Interface edits in a minibinder against a DUF1499 domain-containing protein

The starting design is an 83-residue, four-helix minibinder that sits against two loop regions of its target, a DUF1499 domain-containing protein from Gammaproteobacteria. All structures and effects on binding are computational calls from a model, and none is measured.

Target sequence: MLCGGAAAGSLPDCPNTPNCVSSQASDPARMVDPLSGGDDQETALQRLQTLLNDLPRVEWQAVATSHGPVNKVEAQFRSRIFRFVDDVTFLIEENGTIQVRSASRIGYSDLGANRSRVDMLRQRLQDAPNQALK

Starting binder sequence: QSSVAVGRRKWVEAGGIPFESDEEFKARMTELHRMAMRALREMEEAGDEEDPDVYDLLYRLERAHAAEDYDAMVEIIVKLYHV

The first target region centers on hydrophobic Ile81, Phe82 and Phe84, which binder Leu32, Met35, Ala39, Val54, Leu58, Ile77 and Leu80 cover between them. Beside it, target Arg80 and Arg83 form salt bridges with binder Asp48 and Glu42, respectively. The second region, target Tyr108 to Ala113, meets binder Trp11, Ile17 and His82. Binder Tyr81 spans the two. Each candidate carries edits to the incumbent, the best design so far, and is compared with it.

(1) After Met35His, Ala39Gly and Tyr81Ile, the predicted affinity for the target is lower. In helix 2, binder His35 still meets target Phe82 and Phe84, but binder Gly39, lacking a methyl group, only grazes target Ile81. In helix 4, the new isoleucine reaches target Phe82 and Leu111 but loses the tyrosine's contacts with Phe84 and Asp110. Thinner packing may be responsible, though no edit is isolated. The starting design remains the incumbent.

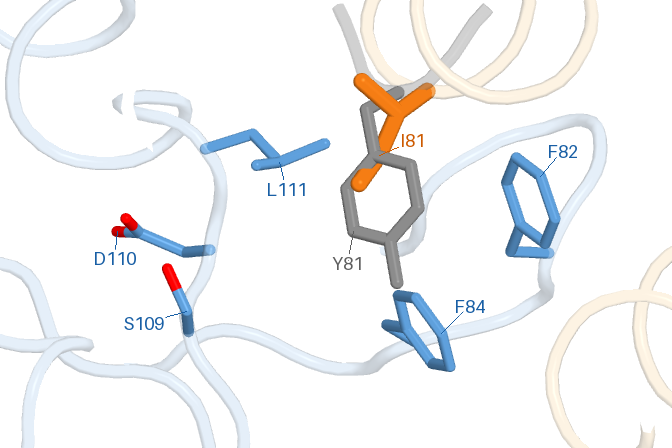
Tyr81Ile beside target Phe82, Phe84, Asp110 and Leu111, with the old side chain gray, the new one orange and target residues blue. Here and below, any dashes link polar atoms that lie close in one sampled model; the description keeps to bonds found in a majority of the models.

(2) The Tyr81Trp variant is likely to bind the target more avidly than the incumbent. Binder Trp81 keeps the tyrosine's contacts with target Phe82, Phe84, Asp110 and Leu111, and adds a hydrogen bond to the Asp110 backbone. An indole offers both a broad nonpolar face and an NH donor, which plausibly suits a site where aromatic rings adjoin exposed backbone. The gain comes despite lost contacts from binder His82 to target Ala113 and from the binder Val83 backbone to target Arg80. This candidate becomes the incumbent.

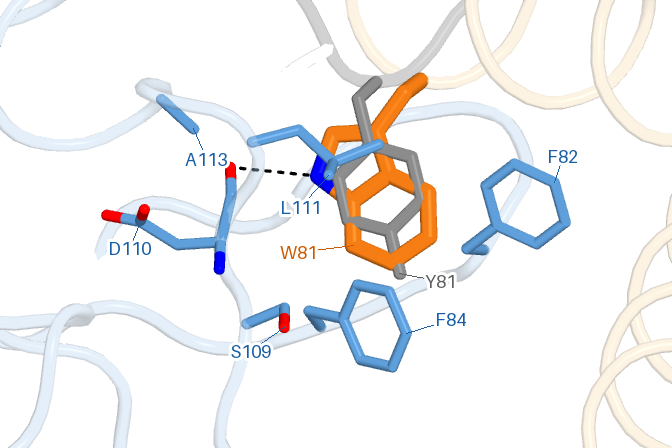
Tyr81Trp with target Phe82, Phe84, Asp110 and Leu111.

(3) With Ile17Gln, binding holds steady, per the model. This binder loop residue loses its contact with target Pro18 but still lies against target Tyr108 and keeps its backbone hydrogen bond to Ser109. The Pro18 contact therefore seems dispensable. The edit is not retained.

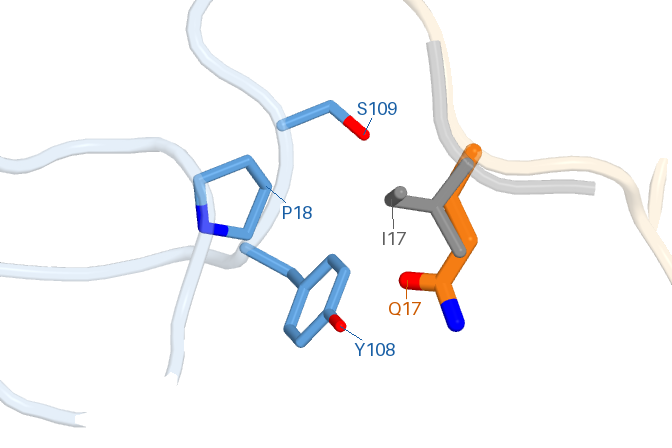
Ile17Gln with target Pro18, Tyr108 and Ser109.

(4) Leu32Val, Glu42His and Leu80Phe together send predicted binding far below the incumbent's. The model cannot place this binder reliably, so the new contacts are unknown. Previously, binder Leu32 met target Phe82, binder Leu80 met target Ile81 and Phe82, and binder Glu42 paired with target Arg83. Reshaping both leucines while removing the charge could disrupt this region in several ways at once. All three edits are discarded.

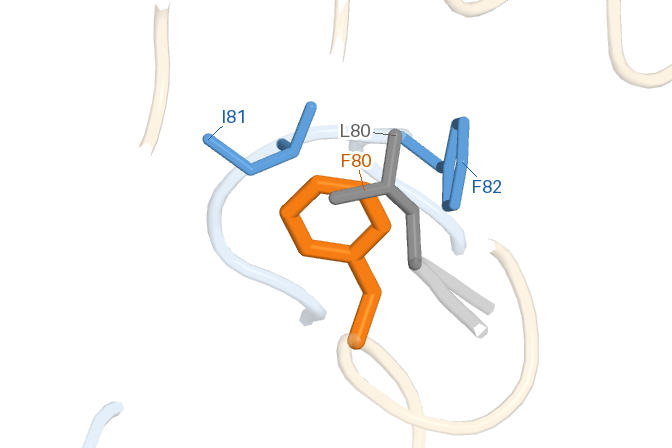
Leu80Phe with target Ile81 and Phe82.

(5) After Glu50His and Leu80Arg, the predicted affinity is much lower, and again no dependable pose emerges. Binder loop residue Glu50 had formed a salt bridge with target Arg80, which a mostly neutral histidine is unlikely to replace. The edit at binder position 80 puts a charge where leucine lay against nonpolar target Ile81 and Phe82. Together with candidate 4, this suggests that the leucine matters, although it is never changed alone. The incumbent stands.

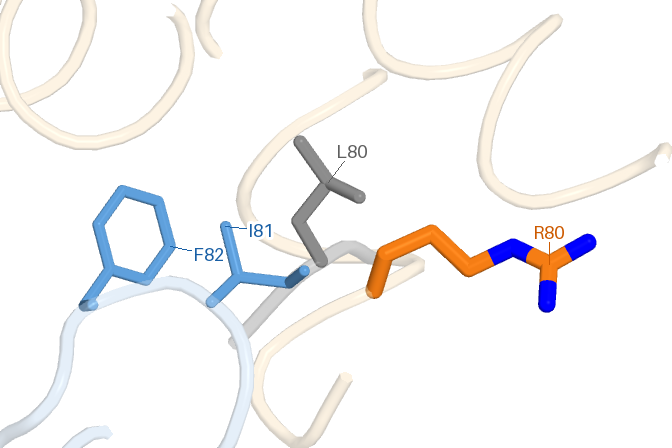
Leu80Arg, with the variant overlaid on the earlier design's pose, beside target Ile81 and Phe82.

(6) The Gly15Ala variant is expected to bind far less avidly than the incumbent. Binder Gly15, in helix 1, only brushed target Leu111, whereas alanine rests against it and forms a backbone hydrogen bond with target Ser109. Binder Ile17 loses its own bond to Ser109, while binder His82 and Val83 regain the contacts lost in candidate 2. These changes do not explain so large a drop. The edit is not retained.

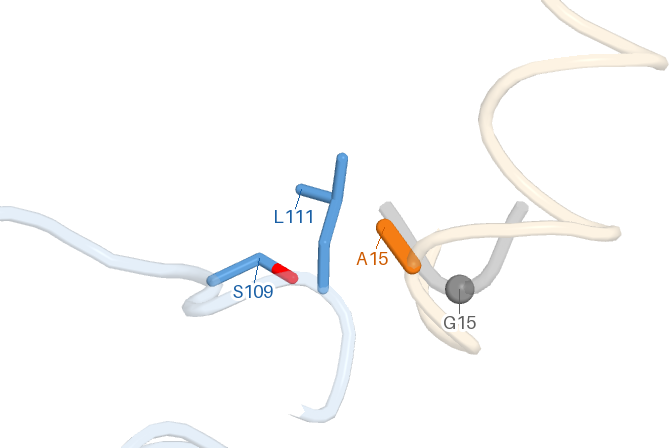
Gly15Ala with target Ser109 and Leu111.

(7) With Gly15Tyr, binding drops, per the model. The tyrosine lies against target Leu111, but binder Trp11 loses that same partner, and binder Ile17 loses both target Pro18 and its hydrogen bond to Ser109. The large ring may displace its neighbors, and added contacts from binder His82 and Val83 apparently do not compensate. The incumbent keeps its glycine.

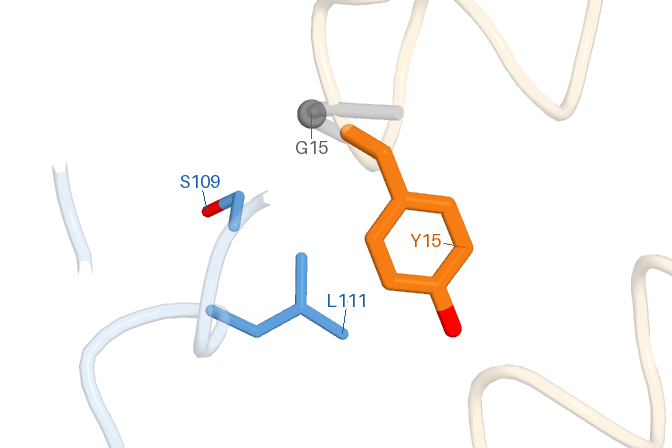
Gly15Tyr, with the old binder overlaid on the new pose, beside target Ser109 and Leu111.

(8) Ala36Gly and Glu50Asp leave predicted binding about level with the incumbent's. Binder Ala36, in helix 2, rested on target Phe82, which glycine only skims, and the shorter Asp50 loses the salt bridge to target Arg80. Binder Met35 also leaves target Phe84, while binder Trp11 and His82 pick up target Ser109 and Ala113, respectively. Either the losses are minor or the gains offset them. Neither edit is retained.

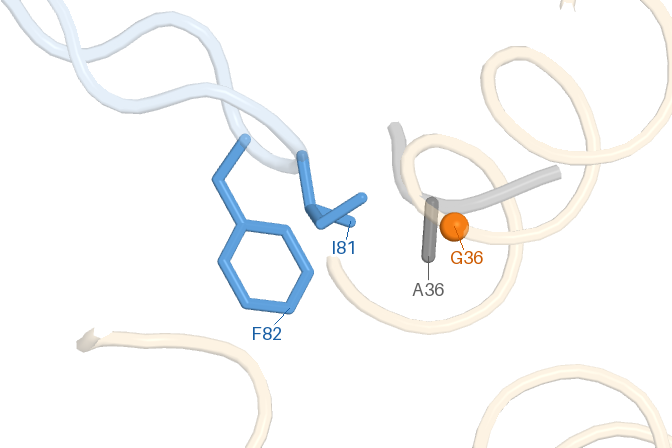
Ala36Gly with target Ile81 and Phe82.

(9) After Ile17Ala, the predicted affinity is about the same. Like glutamine, alanine gives up target Pro18 but keeps the Tyr108 contact and the backbone hydrogen bond to Ser109. Side-chain size thus appears to matter little at this binder position. The incumbent is unchanged.

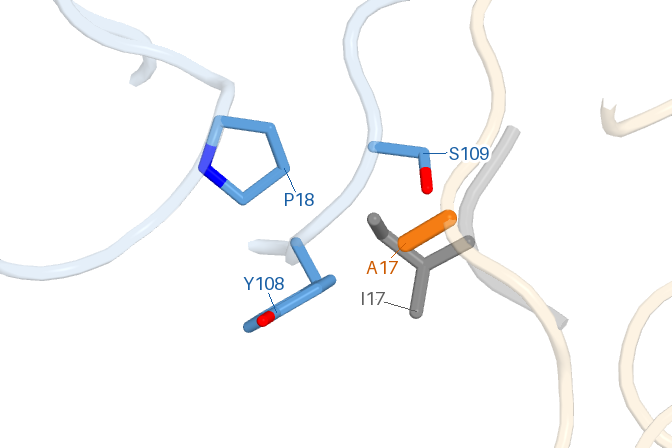
Ile17Ala with target Pro18, Tyr108 and Ser109.

(10) The variant with Trp11Leu and Trp81Ile is likely to bind about as well as the incumbent. Binder Leu11 still meets target Leu111. Binder Ile81 contacts target Phe82 and Ala113 but gives up Phe84, Leu111 and the hydrogen bond to Asp110. Elsewhere, binder Ile17 lets go of target Tyr108 and Ser109, binder Phe19 and Arg28 engage Ser109, and the binder Gly15 backbone bonds to target Arg115. This rearrangement may make up for the missing indole. Both tryptophans stay in the incumbent.

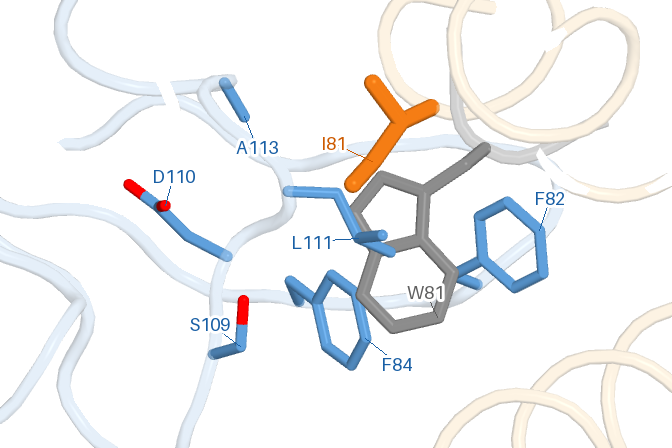
Trp81Ile with target Phe82, Phe84, Asp110, Leu111 and Ala113.

(11) With Met35Glu and Ala39Trp, binding falls, per the model. Binder Met35 covered target Phe82 and Phe84, whereas glutamate makes only glancing contact with target Ile81 and Phe82. Binder Trp39 lies against target Arg80 and Ile81 and hydrogen-bonds to the Arg80 backbone, but binder Asp48 loses its salt bridge to that arginine. A carboxylate is probably a poor partner for the phenylalanines, though the bulky tryptophan may also contribute. Both edits are discarded.

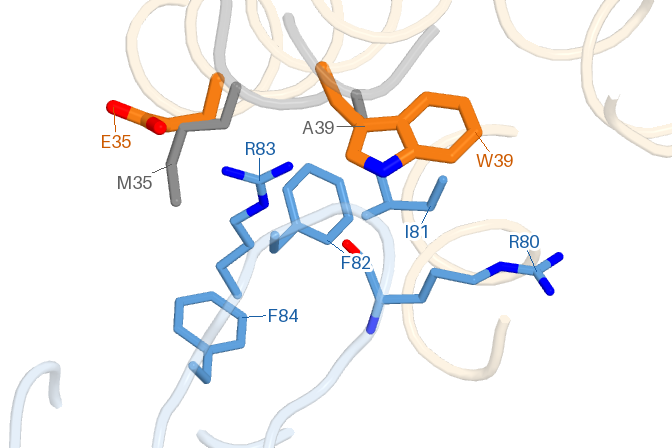
Ala39Trp and Met35Glu with target Arg80, Ile81, Phe82 and Phe84.

(12) Met35Glu, Asp53Glu and Trp81Ile bring predicted binding down from the incumbent's. Binder Glu35 again only skims the hydrophobic patch. Binder Ile81 keeps target Phe82, Phe84 and Leu111 but loses Asp110 and its hydrogen bond. Position 53, in binder helix 3, has no persistent target contact before or after. The first and last edits are thus the likelier causes, and a new salt bridge from binder Asp51 to target Arg80 does not rescue the candidate. The incumbent stands.

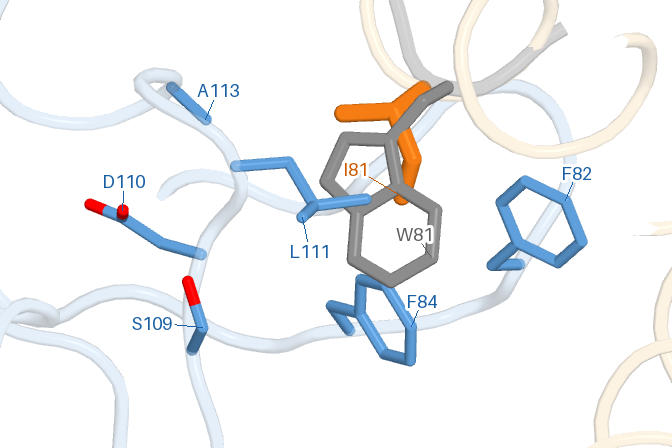
Trp81Ile with target Phe82, Phe84, Asp110 and Leu111.

(13) After Ile17Asp, Arg28Tyr and Met35Arg, the predicted affinity is higher. Binder Arg35 keeps methionine's contacts with target Phe82 and Phe84 and adds a hydrogen bond to the Phe82 backbone. Unlike glutamate, arginine can lay a long side chain across aromatic rings while donating to a carbonyl. Binder Asp17 retains only target Tyr108, and the bond to Ser109 passes to the binder Gly15 backbone. Binder Tyr28, in helix 2, just grazes target Phe84, as arginine did. Binder Leu32 also gains Phe84, and binder Asp51 pairs with target Arg80. Arg35 is an appealing explanation, but it is not isolated. All three edits enter the new incumbent.

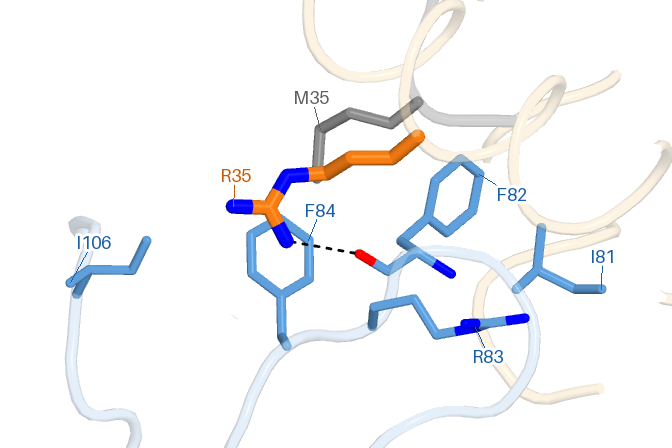
Met35Arg with target Ile81, Phe82, Arg83 and Phe84.

(14) The variant with Ile77Leu and Trp81Ile is expected to bind far less avidly than the incumbent. Binder Leu77, in helix 4, still meets target Phe82, while binder Ile81 again lacks the hydrogen bond to target Asp110. Binder Asp51 loses its salt bridge to target Arg80, although the binder Val83 backbone gains bonds to target Arg80 and Ile81. Loss of the indole probably contributes, but the contacts do not account for the size of the drop. Neither edit is retained.

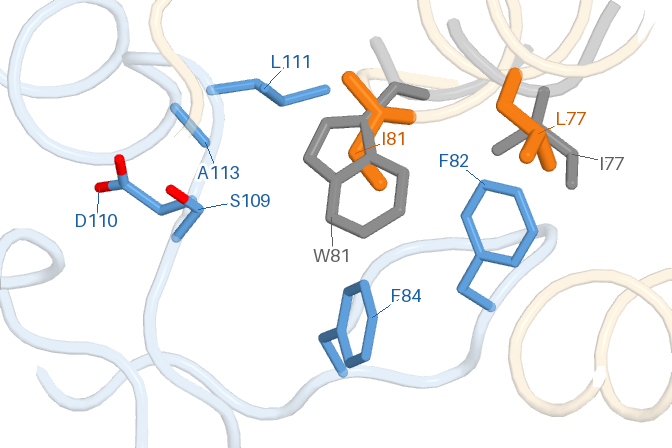
Trp81Ile and Ile77Leu with target Phe82, Phe84, Asp110 and Leu111.

(15) With Glu42Asp, binding is essentially unchanged, per the model. The shorter acid in binder helix 2 still forms the salt bridge with target Arg83, whose flexible side chain can presumably reach either carboxylate. The incumbent keeps Glu42.

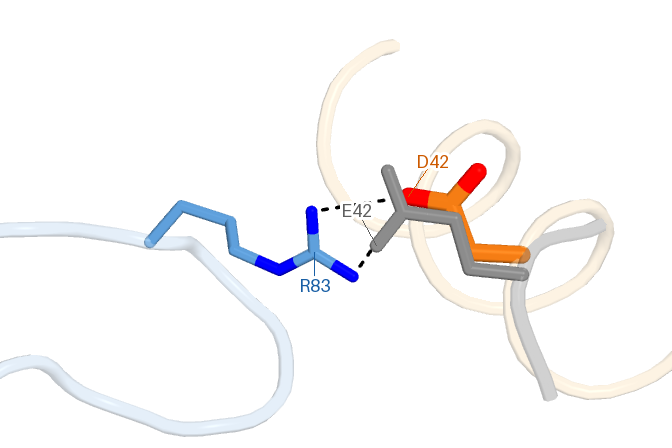
Glu42Asp with target Arg83.

(16) Gly15Ala and Asp17Gln raise predicted binding above the incumbent's. Binder Ala15 keeps the backbone hydrogen bond to target Ser109 and adds contact with Leu111, which binder Val78 now also reaches. Binder Gln17 meets target Tyr108, as aspartate did. Gly15Ala alone was strongly unfavorable in candidate 6, so any benefit seems to depend on context. Here position 15 already holds the Ser109 bond, and the methyl group may add packing without rearranging the loop. Removing the charge at binder position 17 could also help. Both edits are retained.

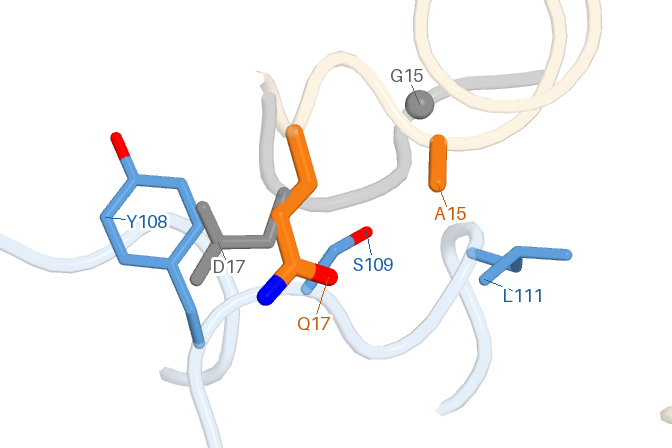
Asp17Gln and Gly15Ala with target Tyr108, Ser109 and Leu111.

Candidate 16 is the best design overall. It differs from the start by Gly15Ala, Ile17Gln, Arg28Tyr, Met35Arg and Tyr81Trp, is predicted to bind far better, and has a confidently modelled interface.

Final binder sequence: QSSVAVGRRKWVEAAGQPFESDEEFKAYMTELHRRAMRALREMEEAGDEEDPDVYDLLYRLERAHAAEDYDAMVEIIVKLWHV

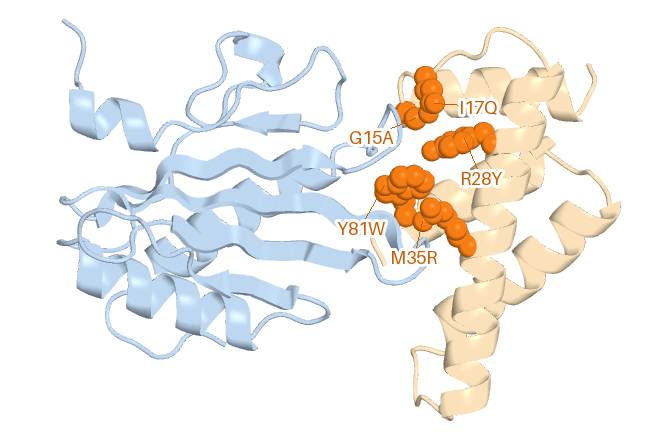
The whole final complex, with the target pale blue, the binder pale orange and side chains that differ from the start as orange spheres.

The predictions favor a binder that covers target Ile81, Phe82, Phe84 and Leu111 with nonpolar surface while hydrogen-bonding to the nearby backbone. Tryptophan at binder position 81 does both and is the only edit that improves predicted binding alone. Arginine at binder position 35 does likewise, with less direct support. Binder Leu32, Ala39, Leu58, Ile77 and Leu80 complete the hydrophobic cover, and an acid of either length at position 42 pairs with target Arg83. Binder position 17 tolerates varied side chains against target Tyr108, while position 15 suits a small residue, with alanine favored only in the final context. On this evidence, tyrosine at binder position 15 is best avoided. So are glutamate at 35, phenylalanine or arginine at 80, and isoleucine at 81, which at best breaks even, although these were tested only alongside other edits.